# A nanobody against a putative helix-turn-helix domain protein

The starting design is a nanobody modelled against a putative helix-turn-helix domain protein, with CDR3 lying along a helix and CDR2 against a neighboring loop. All structures and binding effects here are computed, not measured.

Target: MDMNNISPQSKRIRELRIELQLSQEDFAERLKLKRNTISLIENGKRNASNRTLKDICDAWSVSYDWLANGIGNMFCAKDTDKEFAQLIGKLSKTENELERELILKMFKLNKKYLALFNNMLDSLLEIEE

Starting nanobody: QVQLQESGGGLVQPGGSLRLSCAASGSISSFNSMGWYRQDPGKGRELVALIRSGEYPYYAGSVKGRFTISRDNAKNTVYLEMSSLKPEDTAVYYCNAFRWPDDDSYEQFWGQGTQVTVSS

Predicted starting complex, target first:
Amino acid sequence: MDMNNISPQSKRIRELRIELQLSQEDFAERLKLKRNTISLIENGKRNASNRTLKDICDAWSVSYDWLANGIGNMFCAKDTDKEFAQLIGKLSKTENELERELILKMFKLNKKYLALFNNMLDSLLEIEE
Amino acid sequence: QVQLQESGGGLVQPGGSLRLSCAASGSISSFNSMGWYRQDPGKGRELVALIRSGEYPYYAGSVKGRFTISRDNAKNTVYLEMSSLKPEDTAVYYCNAFRWPDDDSYEQFWGQGTQVTVSS
């Protein structure tokens, strides 16, 4: 058995830990695992479970696609960026003419007036129906 | 041998702002990542922010939304813009640069640190 043929996923887990400047013990403690479990995973002697991969991603905002498959960036974009992208996708399909017009106007606003508009929206959202 | 030199630390009131700079003696484009760490007396170093070449920055939860890391390859400098500073942010801040020459080895470099003190 060739112990030098460690899987790319195990190497990415080690890369993440080293770049975070965490010992195997500190990394394991954050995940509520034993140090030896992290050592076995990094050495390729144990596969990280899907739960362990998700816990790593949650702990340090790591992209699951990168961690599991090596696709994309190590760290995720902000959660608000995901929510914004989903909203934009939903709005691009809207047939509500008013909603579409508001979006177009928002992108045309001068930057200083965007702040005023946001404050106005905050005030309206605080008002009871 | 790459040397890192921090500047921009100091005393600031709560709610204030500071900009830390980390100038490298060589090209920073050769590093996979650069970052800022901080250390309270008697504790280990805590990662504050990390920026990898061509990737989104990572921020510790305690500083998200208040700190921004950036790099200027032309000036071989990494910055940490700190805003809405709190007494809890008081620490020595260290710049770190990191590269993987191959899959199994790495090199890292540390600055000497710069003191940030947030107090009324």
């Amino acid at each position: 058995m060739d112990m030098n043929n460690i899987s790319p996923q195990s190497k990415r887990i080690r890369e993440l830990r080293i770049e975070l400047q965490l010992s195997q013990e500190d990394f394991a403690e954050r995940l509520k695992l034993k140090r030896n479990t992290i050592s076995l995973i990094e050495n390729g002697k144990r596969n990280a479970s899907n739960r362990t991969l998700k816990d790593i991603c949650d702990a340090w905002s790591v992209s699951y696609d990168w961690l599991a498959n090596g696709i994309g960036n190590m760290f995720c974009a902000k959660d608000t960026d995901k929510e914004f992208a989903q909203l934009i996708g939903k709005l691009s399909k809207t047939e509500n003419e008013l909603e579409r017009e508001l979006i177009l106007k928002m992108f045309k606003l001068n930057k200083k007036y965007l702040a005023l508009f946001n404050n106005m929206l905050d005030s309206l959202l605080e008002i009871e129906e | 041998q790459v040397q890192l030199q921090e500047s921009g630390g100091g005393l600031v009131q709560p709610g204030g702002s500071l900009r830390l700079s980390c100038a490298a003696s060589g090209s920073i484009s050769s590093f996979n990542s650069m970052g800022w760490y901080r250390q309270d007396p008697g504790k280990g170093r805590e990662l504050v922010a990390l920026i990898r070449s061509g990737e989104y920055p990572y921020y510790a939860g305690s500083v998200k939304g208040r700190f921004t890391i950036s790099r200027d390859n032309a000036k071989n400098t990494v910055y940490l813009e700190m805003s809405s500073l709190k007494p809890e942010d008081t620490a020595v801040y260290y710049c770190n640069a990191f590269r993987w020459p191959d899959d199994d080895s790495y090199e890292q470099f540390w600055g000497q640190g710069t003191q940030v003190t947030v107090s009324s």

Numbering is sequential along each chain, without an antibody scheme. At the helix, binder Phe98, Trp100 and Tyr106 pack on target Ile18, while binder Arg52 forms salt bridges with target Glu15 and Glu19. At the loop, binder Leu50, Arg52 and Tyr58 surround target Phe75. Each round makes substitutions in the running best nanobody and is compared with it.

## The patch around target Phe75

Round 1 puts tyrosine in place of Leu50 and threonine in place of Asp103, and ranks worse. The leucine packs on target Phe75 and the aspartate pairs with target Lys11. The variant cannot be placed reliably; added bulk or the missing charge could be responsible.

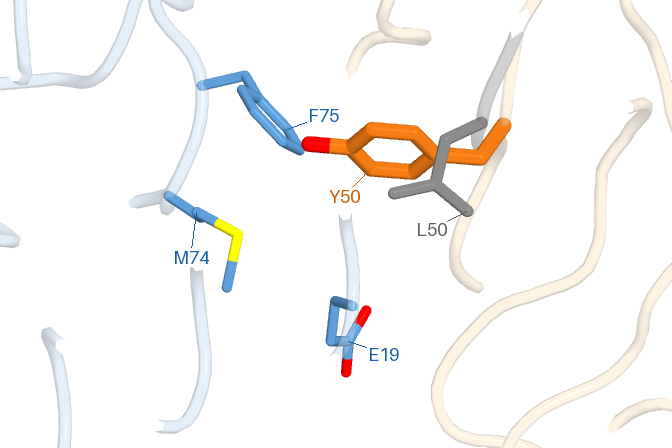
Tyrosine in place of Leu50 on the earlier pose, near target Glu19, Met74 and Phe75, with the old side chain gray, the new orange and target residues blue. Throughout, dashed lines are the polar contacts of just the one model drawn; some don't hold up in repeat predictions, and the text doesn't count them.

With phenylalanine in place of Tyr58 in round 2, predicted affinity falls and the pose becomes uncertain. The tyrosine packs on target Trp60 and Phe75. Phenylalanine retains the ring, so these contacts do not explain the loss.

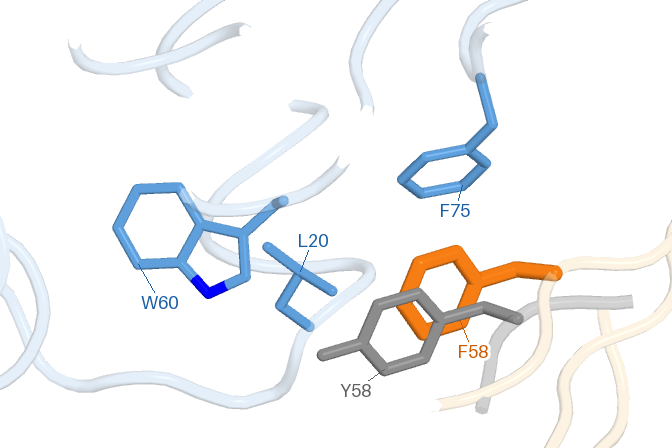
Phenylalanine in place of Tyr58, with target Leu20, Trp60 and Phe75.

Round 3, asparagine in place of Tyr58, is inferior by the score. No dependable pose emerges, and a small amide is probably a poor partner for the target's aromatic rings.

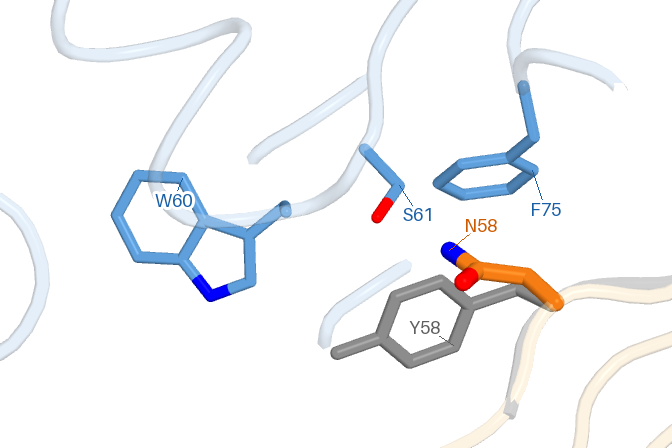
Asparagine in place of Tyr58 on the earlier pose, near target Trp60 and Phe75.

## CDR3 at target Gln21

In round 4, threonine in place of Gln108 ranks better and is carried forward. Both side chains hydrogen-bond to target Gln21, but the shorter one may let the surfaces settle differently. Binder Asn96 gains a hydrogen bond to Gln21, and binder Tyr37 shifts its bond from the backbone of target Glu19 to that of Leu20. Binder Ser33 and Leu47 lose their contacts with Glu19 and Leu20, respectively.

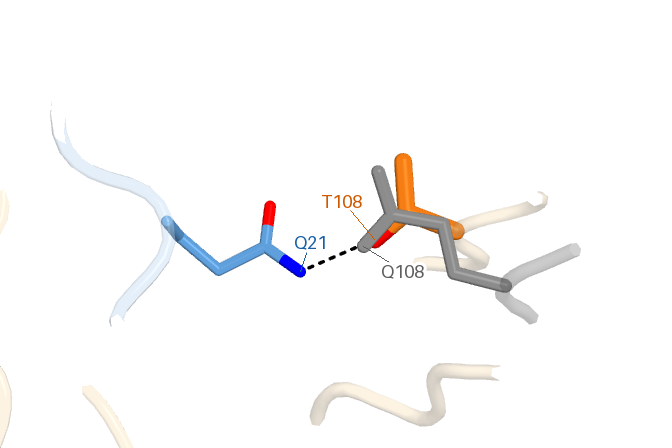
Threonine in place of Gln108, beside target Gln21.

## CDR2 along the target loop

Round 5 brings glutamine in place of Glu55 and methionine in place of Tyr56; predicted affinity rises sharply, and both are kept. The glutamate packed on target Asn73 and hydrogen-bonded to the Met74 backbone. Glutamine, whose amide can donate as well as accept, bonds to the Phe75 backbone and packs on both Asn73 and Phe75. Where tyrosine rested on target Cys76 and Ala77, methionine makes a backbone-to-backbone hydrogen bond with Cys76 and packs on Lys78.

Binder Ser33 and Leu47 regain their contacts, though others go, including the salt bridge to target Glu15 and the bond from binder Asn96. CDR2 seems to fit the loop more closely, but the credit belongs to the pair.

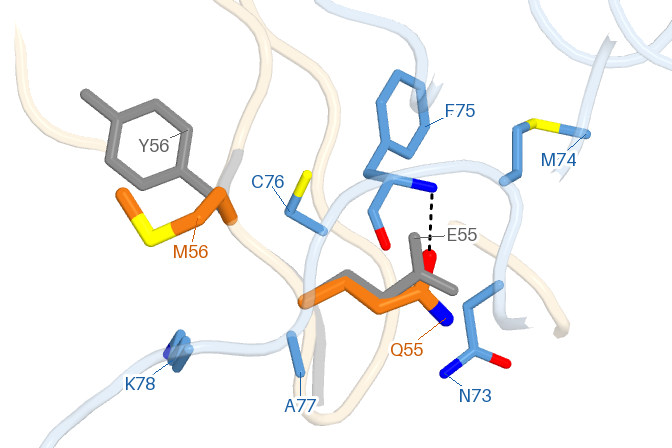
Glutamine in place of Glu55 and methionine in place of Tyr56, with the old binder overlaid on the new pose beside target Asn73 to Lys78.

Round 6 tries glutamate in place of Gln55, asparagine in place of Met56 and glutamine in place of Thr108, and ranks far worse. It reverses two accepted substitutions and removes the methionine lying against target Lys78. With no trustworthy pose, their effects cannot be separated.

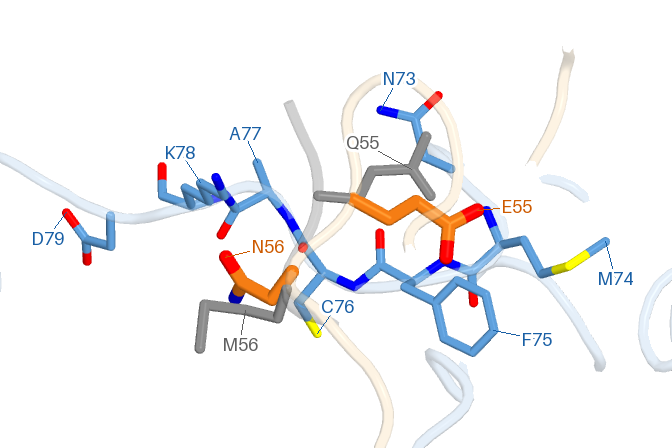
Glutamate in place of Gln55 and asparagine in place of Met56 on the earlier pose, along target Asn73 to Asp79.

Round 7, with alanine in place of Met56, tyrosine in place of Asn96 and phenylalanine in place of Tyr106, is computed to be strongly unfavorable. The pose is unresolved. Alanine has little to offer target Lys78, tyrosine might crowd a position that only grazed target Gln21, and phenylalanine drops the hydroxyl from the ring on target Ile18. Any of these may contribute.

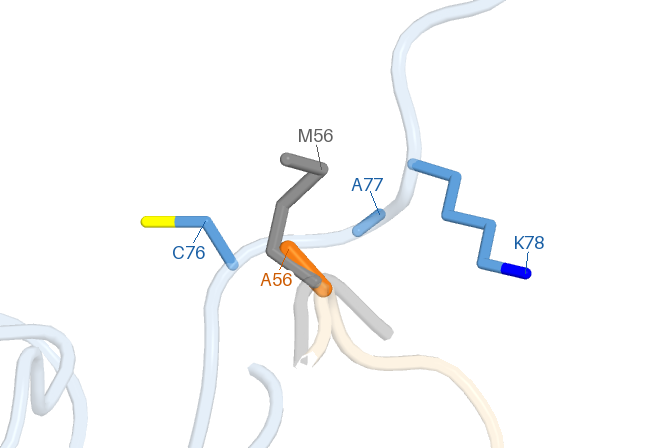
Alanine in place of Met56 on the earlier pose, near target Cys76, Ala77 and Lys78.

## CDR3 at target Ile18

Tryptophan in place of Tyr106, in round 8, leaves predicted affinity about level and is not adopted. The larger ring still packs on target Ile18 and also reaches Arg14, so there appears to be room for it but little reward.

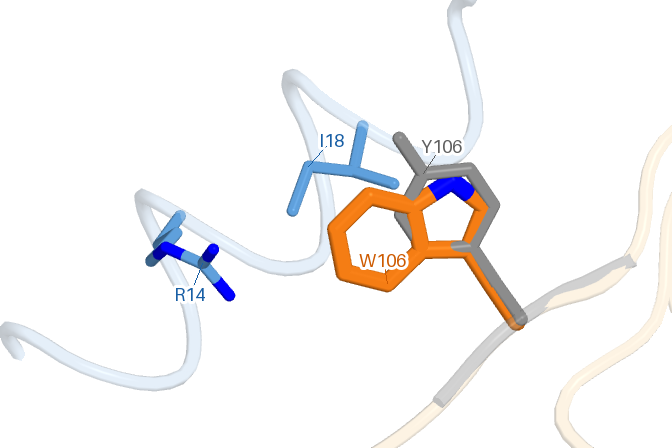
Tryptophan in place of Tyr106, with target Arg14 and Ile18.

## CDR2 between helix and loop

Round 9 sets phenylalanine in place of Leu50 and ranks worse. Leucine touches only target Phe75, whereas the ring also meets Glu19 and Leu20, and binder Met56 gains packing on target Cys76. More contact is not necessarily a better fit: an aromatic ring may be too bulky here, consistent with round 1.

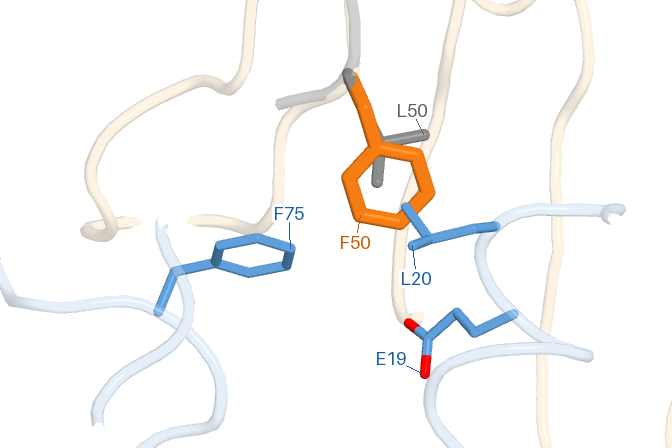
Phenylalanine in place of Leu50, among target Glu19, Leu20 and Phe75.

Round 10 combines phenylalanine in place of Leu50, lysine in place of Arg52 and alanine in place of Gly54, and predicted affinity falls steeply. No reliable pose remains. Beyond the phenylalanine's known cost, lysine lacks the flat guanidinium of the arginine that pairs with target Glu19 and packs on Met74 and Phe75. Alanine could also strain the glycine's backbone hydrogen bond with target Lys78.

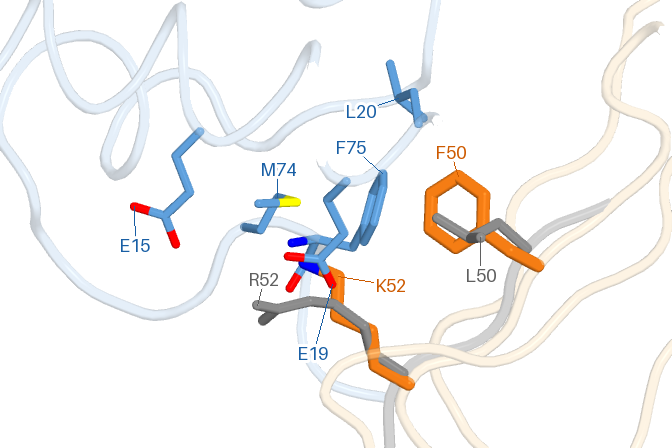
Lysine in place of Arg52 and phenylalanine in place of Leu50 on the earlier pose, near target Glu19, Met74 and Phe75.

Round 11 revisits phenylalanine in place of Tyr58 and ranks about the same, so tyrosine stays. Either ring packs on target Trp60. The hydroxyl looks dispensable now, and the contrast with round 2 suggests that its value depends on the rest of the interface.

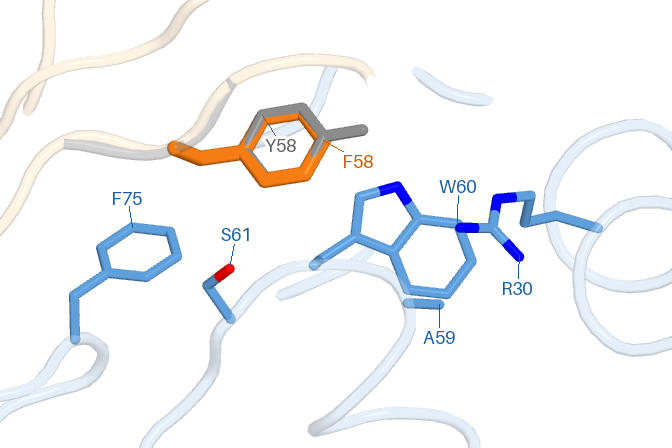
Phenylalanine in place of Tyr58, with target Trp60, Ser61 and Phe75.

Leucine in place of Gln55 makes round 12 far inferior by the score. The variant has no settled pose. Leucine's side chain cannot hydrogen-bond to the backbone of target Phe75, which suggests that glutamine supplies more than packing.

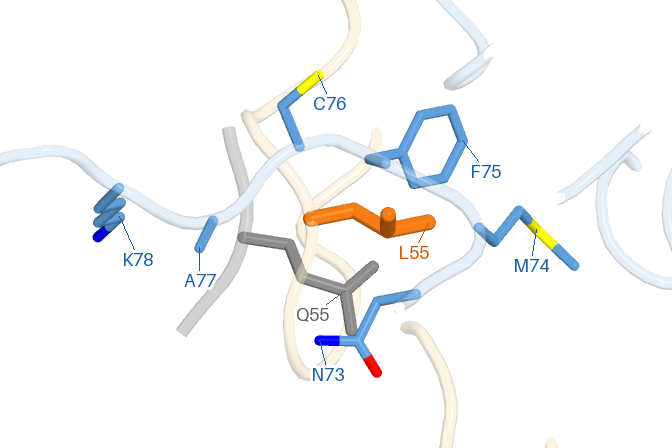
Leucine in place of Gln55 on the earlier pose, along target Asn73 to Lys78.

Round 13 has leucine in place of Arg52, aspartate in place of Gln55 and glutamine in place of Phe98, and ranks far worse. Together they remove the charge facing target Glu19, the amide at the Phe75 backbone and the ring covering Ile18, Glu19 and Gln21. Placement is uncertain, and no single loss can be blamed.

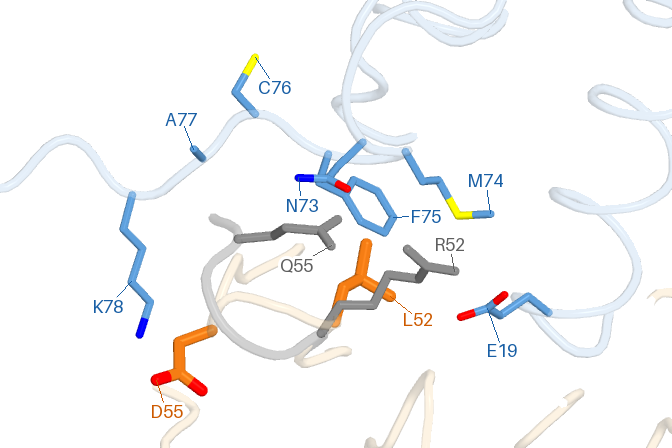
Leucine in place of Arg52 and aspartate in place of Gln55 on the earlier pose, near target Glu19, Met74 and Phe75.

## CDR3 along the helix

In round 14, isoleucine in place of Tyr106 is computed to be strongly unfavorable, with no dependable pose. Since tyrosine and tryptophan both pack on target Ile18, a broad ring seems to matter more than hydrophobicity alone.

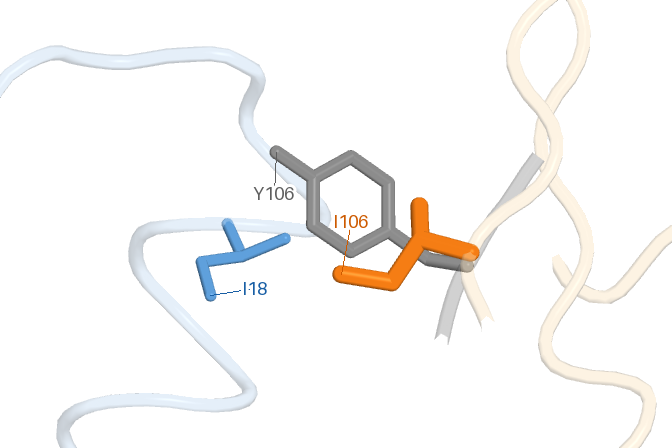
Isoleucine in place of Tyr106 on the earlier pose, beside target Ile18.

Round 15 puts leucine in place of Pro101, tryptophan in place of Tyr106 and serine in place of Thr108; predicted affinity rises, and all three are kept. Neither residue at 101 touches the target consistently. Tryptophan preserves the packing on target Ile18, serine preserves the hydrogen bond to Gln21, and binder Met56 adds packing on target Cys76. Tryptophan alone was neutral, so the other substitutions or the combination probably matter, though the contacts hardly explain the gain.

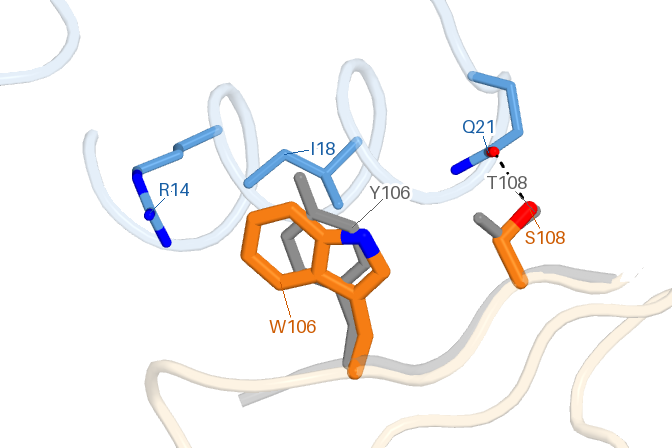
Tryptophan in place of Tyr106 and serine in place of Thr108, with the old binder overlaid on the new pose beside target Arg14, Ile18 and Gln21.

## What the target wants

The round 15 design is the best overall and ranks far better than the start, with a confidently predicted interface. Its new residues are Gln55, Met56, Leu101, Trp106 and Ser108.

Final nanobody: QVQLQESGGGLVQPGGSLRLSCAASGSISSFNSMGWYRQDPGKGRELVALIRSGQMPYYAGSVKGRFTISRDNAKNTVYLEMSSLKPEDTAVYYCNAFRWLDDDSWESFWGQGTQVTVSS

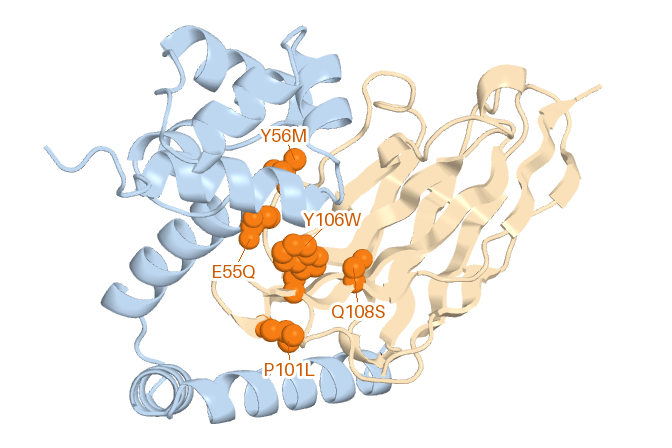
The final complex, target pale blue and binder pale orange, with side chains that differ from the start as orange spheres.

At the helix, the predictions favor aromatic binder residues at 98, 100 and 106 over target Ile18, arginine at 52 facing target Glu19, and a small hydroxyl side chain at 108 for target Gln21. At the loop, they favor binder Leu50 on target Phe75, with Gly54, Gln55 and Met56 hydrogen-bonding to the target backbone, and a ring at 58 on nearby target Trp60. Support for Arg52, Gly54, Met56 and Phe98 comes from contacts and combined substitutions, and for Trp100 from contacts alone.

The predictions argue against aromatic bulk at binder position 50, leucine at 55, asparagine at 58 and isoleucine at 106, and less directly against an acid at 55.